The target is a bacterial PIN-family toxin from a toxin-antitoxin system. The site is largely helical, and it mixes charged and polar side chains with aliphatic and aromatic ones. A nanobody binding here has to cover greasy surface without stripping water from polar groups that it leaves unpartnered.

Target sequence: MRVVVDTNVFISAGLKENSPPETAIHLVAANHLFLKSTITEQELFVTLDRPRLMPLIDPRFRDWLRELMATAELVNITERIAACRDVRDDKFLELAVNGRADLIVTGDRDLLALNPFRGISIVTPADFVQSGGR

Starting nanobody: DVQLQASGGGSVQAGGSLRLSCVASQNISSMKLLGWYRQVPGSQRERVALIVNGIINYAGSVEGRFTISRDNAKNSIYLQMNNLKPEDSAVYYCRAYNYRTYWGQGTQVTVSS

Backbone model:
Amino acid sequence: MRVVVDTNVFISAGLKENSPPETAIHLVAANHLFLKSTITEQELFVTLDRPRLMPLIDPRFRDWLRELMATAELVNITERIAACRDVRDDKFLELAVNGRADLIVTGDRDLLALNPFRGISIVTPADFVQSGGR
Amino acid sequence: DVQLQASGGGSVQAGGSLRLSCVASQNISSMKLLGWYRQVPGSQRERVALIVNGIINYAGSVEGRFTISRDNAKNSIYLQMNNLKPEDSAVYYCRAYNYRTYWGQGTQVTVSS
């Protein structure tokens, strides 16, 4: 599957070992293809590099995530999407539509309320893990 | 550093069974990913079966025929392969991962028609 992962899922995975967010990103890495855009990748690493998060996240997780994102498919955004209550979340829908994603993994209630979006499934990390990462 | 020793490969006829074993030099209970991969010469190494934080995942081509398991007390990972087909012929590699990847040396599986 072609998968979009919300920034906050990656952050939560770094903050808590053996959590549904961490398990989800490892299942995607092992079985599926991560999609990224320039904007989503920038947001991820800007957020990870915030001083409040630096001491809370294992440097090995940060290094692994950089390697993982280097192998993700970079999607060129040609169609803009304006569907979220919080316009900052529209970038995940834009990535998913332009990248022909099968799935968005997020804990964001506003994104989840749009499920399914143009045939794209939107699920929580916990639901993704419960399905065995399918 | 973790060292992995794979064994249990061999030659069998189609429909046969084999059990692969992989013994780790250190405790595997903390590994985020344990699994089996296979490779045919000239191709990329492909996923066969994984355990990711206790969640088991199979490649579609082996689901229902192969079973991955672990024994933490023996630091071992197993792959039970039933109803083997000629297309299952490959070198099988075990993998352990905890932000670093460790590979076994591989064990050859050959399935004849």

Residues are numbered sequentially along each chain, not by an antibody scheme. All structures here are computed, and each change's effect is inferred from a predicted score for the interface, with nothing measured.

## Step 1: N53S

N53S is inferior to the starting design by the score. In CDR2, N53 hydrogen-bonds to the target's E22 and T23 and rests against T23. The serine variant cannot be placed reliably, perhaps because its shorter side chain fails to span both partners.

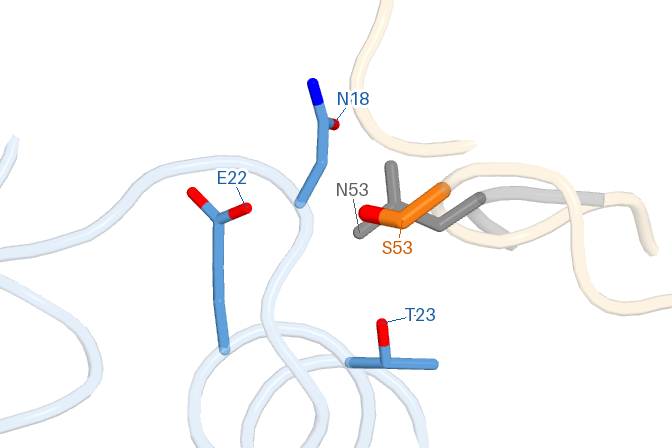
N53S beside target N18, E22 and T23, with the old side chain gray, the new one orange and target residues blue. Dashes in these pictures mark polar contacts in a single prediction; the discussion ignores those that don't recur across predictions.

## Step 2: K32L

With K32L, the score is far inferior. This CDR1 lysine forms a salt bridge with target E22 and lies against E22 and H26. Leucine has no charge to offer the glutamate, and no dependable binding mode emerges.

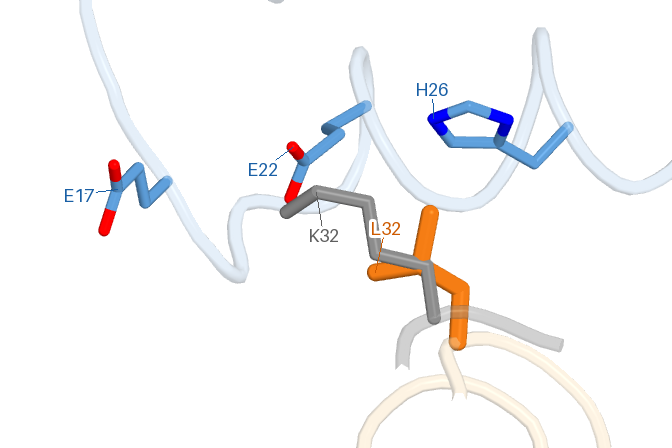
K32L with target E17, E22 and H26.

## Step 3: V52F

V52F also proves far inferior. The CDR2 valine sits against H26 and L27 on a target helix. With phenylalanine the complex becomes uncertain, which suggests too little room for a ring.

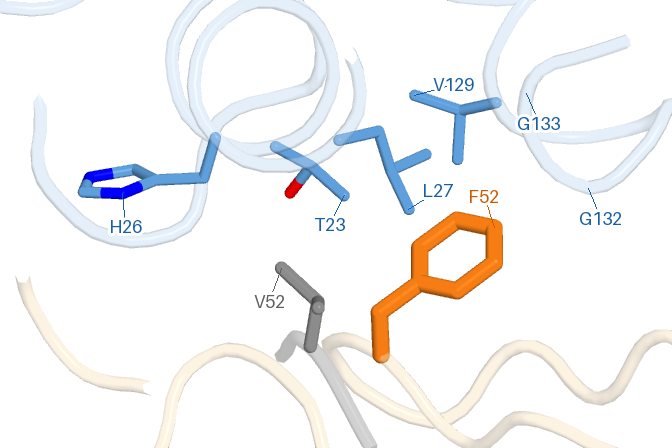
V52F among target T23, H26, L27 and V129.

## Step 4: N57T

N57T is superior by the score and becomes the current lead. In CDR2, asparagine hydrogen-bonds to target N31 and the backbone of G132, whereas threonine only grazes N31. The binder's Y97 also loses contact with target H26. These losses do not explain the gain.

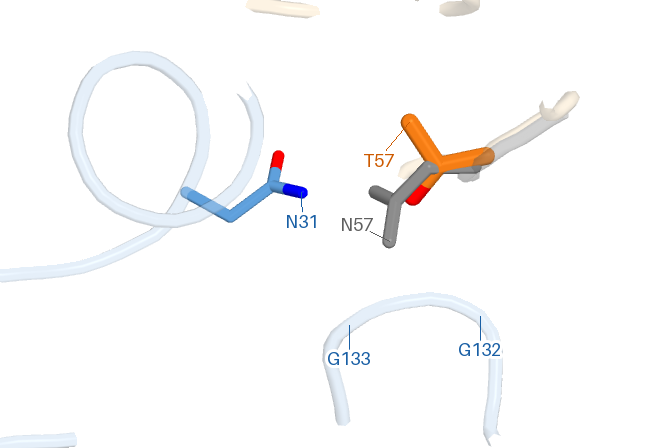
N57T near target N31, G132 and G133.

## Step 5: L50Y

L50Y comes out inferior to the current lead. The CDR2 leucine just brushes target A30 and N31, while tyrosine reaches L27 and G132 and hydrogen-bonds to the G132 backbone. The binder shifts, gaining some contacts but losing its R47 hydrogen bond to target N31 and the packing of K32 on E22 and V52 on H26. The ring's new contacts seem to come at its neighbours' expense.

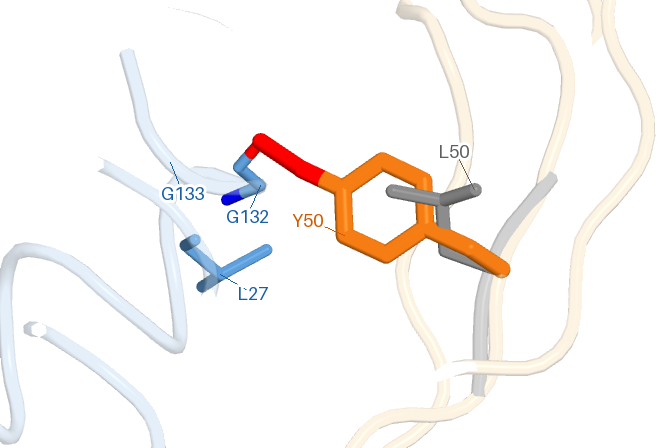
L50Y near target L27, G132 and G133, with the old binder laid onto the new pose.

## Step 6: Y99G

Y99G yields a far inferior score. The CDR3 tyrosine lies against the target's R60, F61 and W64, a natural setting for an aromatic ring. Glycine removes that surface and adds backbone flexibility, and the binder finds no convincing position.

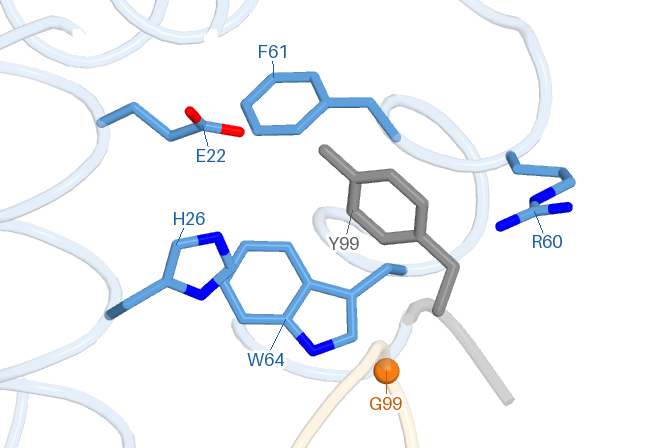
Y99G with target R60, F61 and W64.

## Step 7: N53Q

By the score, N53Q is superior, so it joins N57T in the current lead. Glutamine keeps the contacts with target E22 and T23 and adds hydrogen bonds to N18 and the T23 backbone, although the binder's K32 stops packing against E22. Together with the serine result, this suggests that reach matters: one extra methylene brings the amide to more partners.

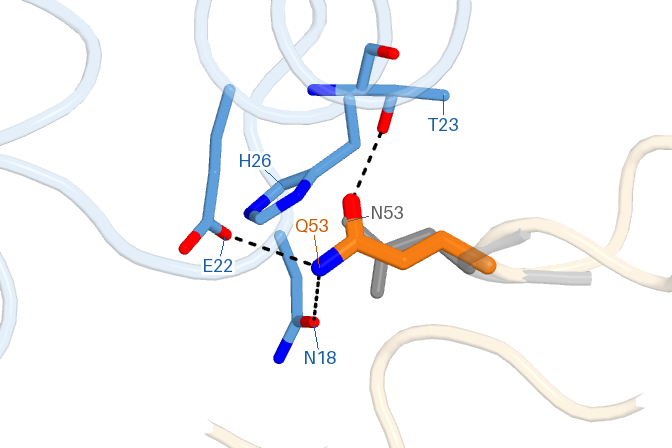
N53Q among target N18, E22, T23 and H26.

## Step 8: I55E

I55E is far inferior. In the current lead, this CDR2 isoleucine nestles against target L27, V129 and G132. Burying a carboxylate in such a nonpolar patch is probably costly, and the variant has no reliable placement.

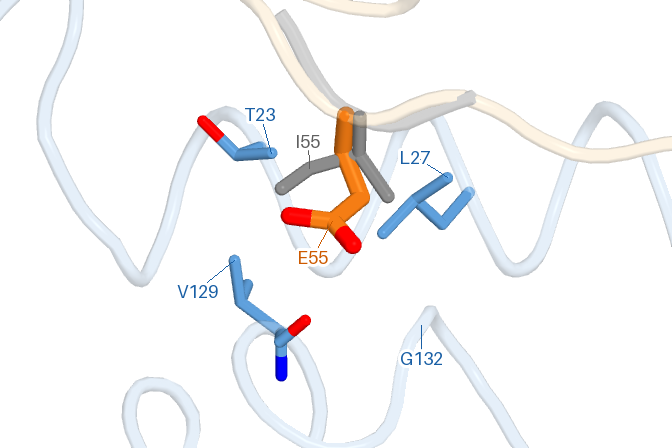
I55E facing target T23, L27, V129 and G132.

## Step 9: I55L

The score for I55L is far inferior too. Leucine still touches target L27 and G132 but loses V129, and the return of packing between binder K32 and target E22 does not compensate. The two side chains are isomers, so the position appears to need isoleucine's shape as well as its hydrophobicity.

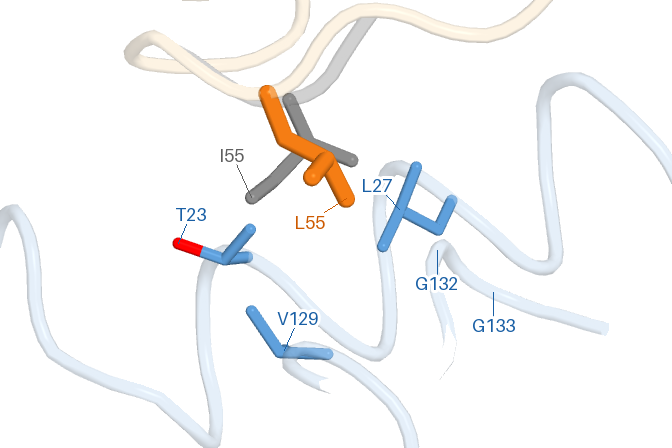
I55L with target L27, V129 and G132.

## Step 10: Y99W

Y99W leaves the score essentially unchanged, and the current lead keeps tyrosine. That tyrosine now contacts target R60 and F61. Tryptophan touches both and adds W64, while the binder's K32 gains a salt bridge to target E17. Either aromatic seems to serve, and the extra contacts bring no clear benefit.

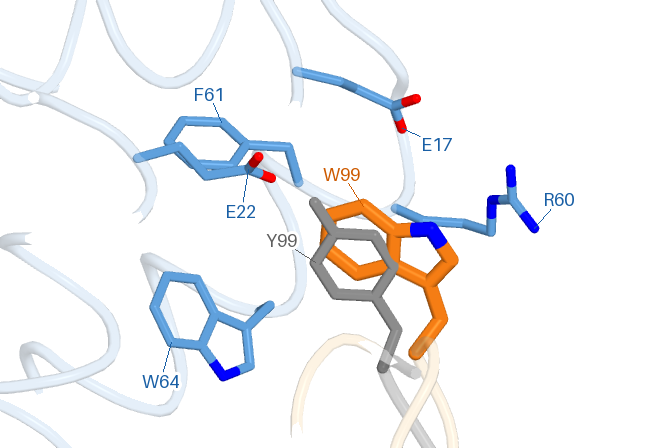
Y99W against target R60, F61 and W64.

## Step 11: Y99S

Y99S turns out far inferior. Serine retains a hydroxyl but lacks the ring that covers target R60 and F61, and the model settles on no trustworthy arrangement. Alongside glycine and tryptophan, it points to aromatic bulk as the important feature.

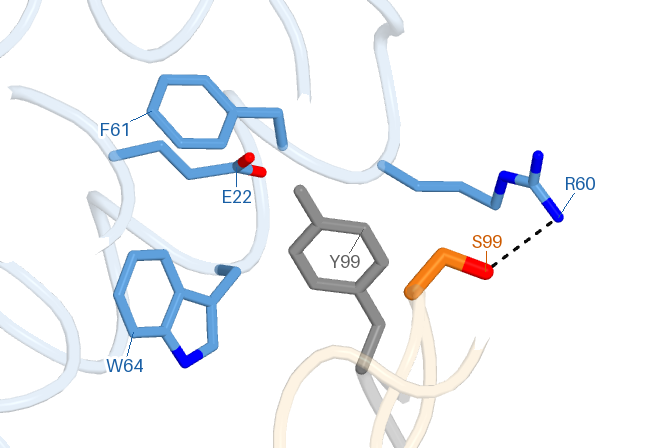
Y99S near target R60, F61 and W64.

## Step 12: K32Y

For K32Y, the score is far inferior. Lysine pairs with target E22 and leans on H26, whereas the tyrosine variant cannot be positioned with confidence. A neutral, rigid ring is apparently a poor substitute for a flexible cation.

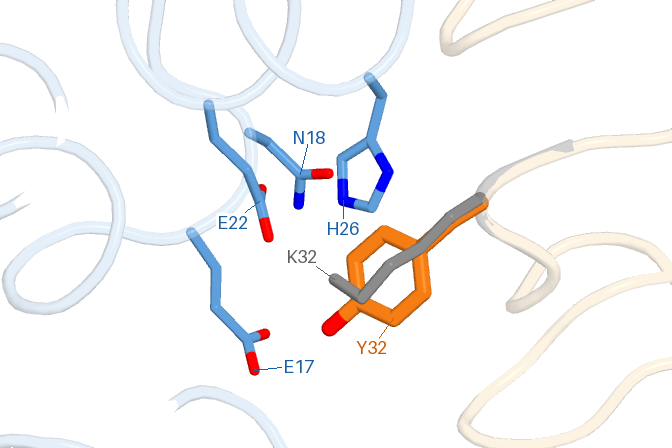
K32Y near target E17, E22 and H26, with the variant laid onto the earlier design's pose.

## Step 13: T57V

T57V scores as inferior. Threonine lightly touches target L27, N31 and G132, while valine packs against N31. Since their shapes are nearly identical, the likely cost is replacing a hydroxyl with a methyl beside a polar amide.

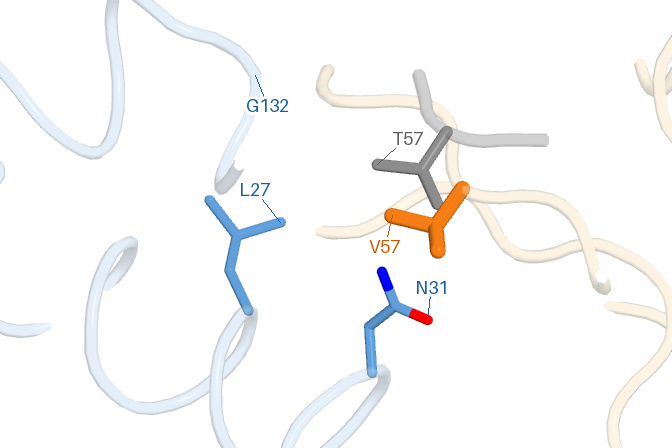
T57V with target L27, N31 and G132.

## Step 14: I55F

I55F gives a far inferior result by the score. Phenylalanine keeps target V129 but trades L27 and G132 for T23, against which the binder's Q53 no longer packs. Binder K32 gains a salt bridge to target E17, yet the ring seems a poor fit for the space isoleucine fills.

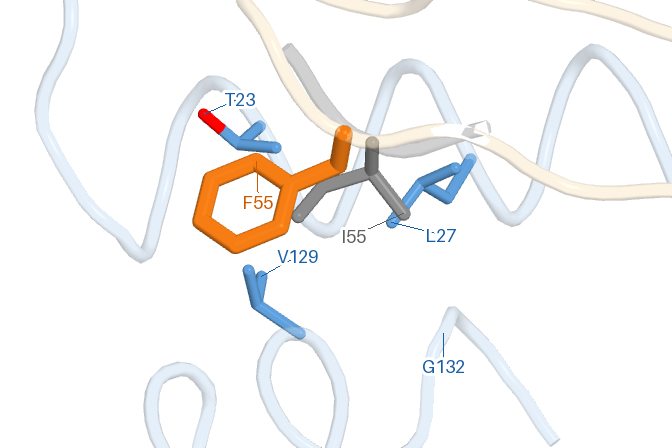
I55F among target T23, L27, V129 and G132.

## Step 15: L50S

L50S is inferior to the current lead. Leucine's faint contact with target A30 and N31 gives way to no consistent contact, although binder K32 again picks up target E17. With both tyrosine and serine scoring lower, leucine may be the right size to support neighbouring side chains, though the contacts do not establish this.

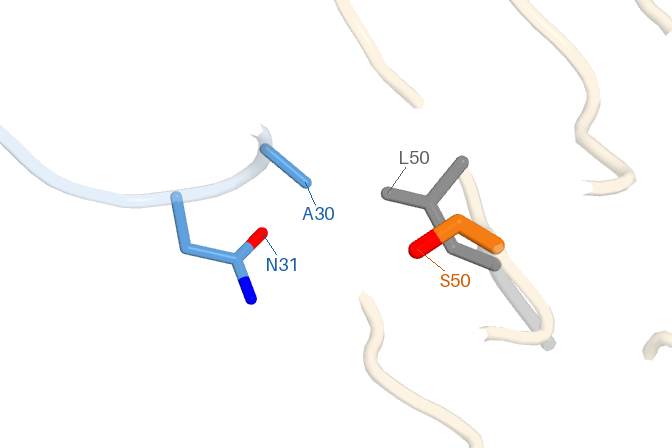
L50S beside target A30 and N31.

## Step 16: Y97F

Y97F is far superior by the score and is carried into the current lead. In CDR3, tyrosine both packs against and hydrogen-bonds to target W64, and phenylalanine keeps only the packing. Elsewhere, the binder's K32 gains a salt bridge to target E17 and packing on E22, and its Y99 gains a hydrogen bond to E22. Removing the hydroxyl may let the surrounding residues settle better. The E17 bridge alone is an unlikely explanation, since it also appears in variants that bring no improvement.

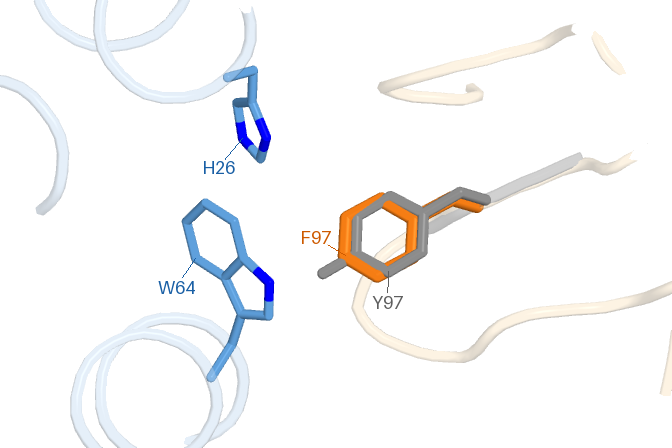
Y97F next to target H26 and W64.

## Step 17: K32V

K32V is inferior by the score, so lysine stays. Valine preserves packing on target E22 and H26 but forfeits the salt bridges to E17 and E22. The binder's Q53, F97 and Y99 add some packing, while R47 and T57 stop packing on target N31 and Q53 loses its bond to the T23 backbone. All three neutral replacements tried here score lower, which suggests that the charge matters.

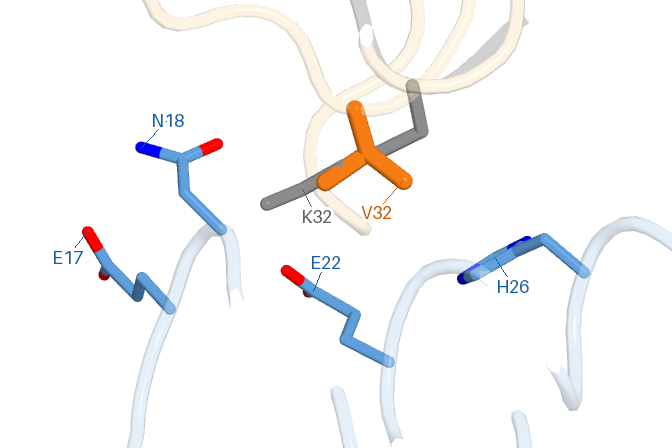
K32V with target E17, N18, E22 and H26.

## What this target wants

The best design is N53Q+N57T+Y97F, far superior to the start by the score and with a confidently predicted interface.

Final nanobody: DVQLQASGGGSVQAGGSLRLSCVASQNISSMKLLGWYRQVPGSQRERVALIVQGIITYAGSVEGRFTISRDNAKNSIYLQMNNLKPEDSAVYYCRAFNYRTYWGQGTQVTVSS

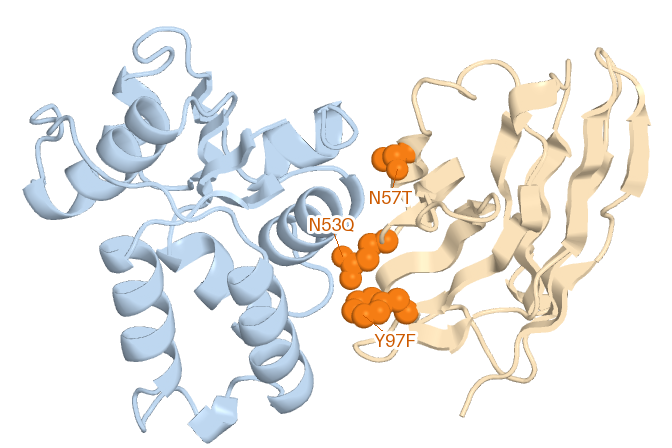
The whole final complex, with the target pale blue, the binder pale orange and the side chains that differ from the start as orange spheres.

At the site's polar edge, the predictions favor a positive charge at binder position 32, where lysine pairs with target E17 and E22, and a long amide at 53, where glutamine reaches N18, E22 and T23. Position 57 does best with a small polar residue: in the final model, threonine hydrogen-bonds to target N31. The framework's R47 and E63 meet target N31 and R134, though neither is tested by a change.

On the nonpolar surfaces, they favor compact, β-branched side chains: V52 against target H26 and L27, and I55 against L27, V129 and G132. Leucine is preferred at 50 despite its marginal contact. CDR3 supplies aromatics, with phenylalanine at 97 against target W64 and tyrosine or tryptophan at 99 against R60, F61 and W64. The final Y99 also hydrogen-bonds to target E22 and H26.

The predictions disfavor neutral residues at 32, rings at 50, 52 or 55, serine at 50 or 53, valine at 57, small residues at 99, and a charge or even leucine at 55. Throughout, a good fit appears to count for more than added contacts.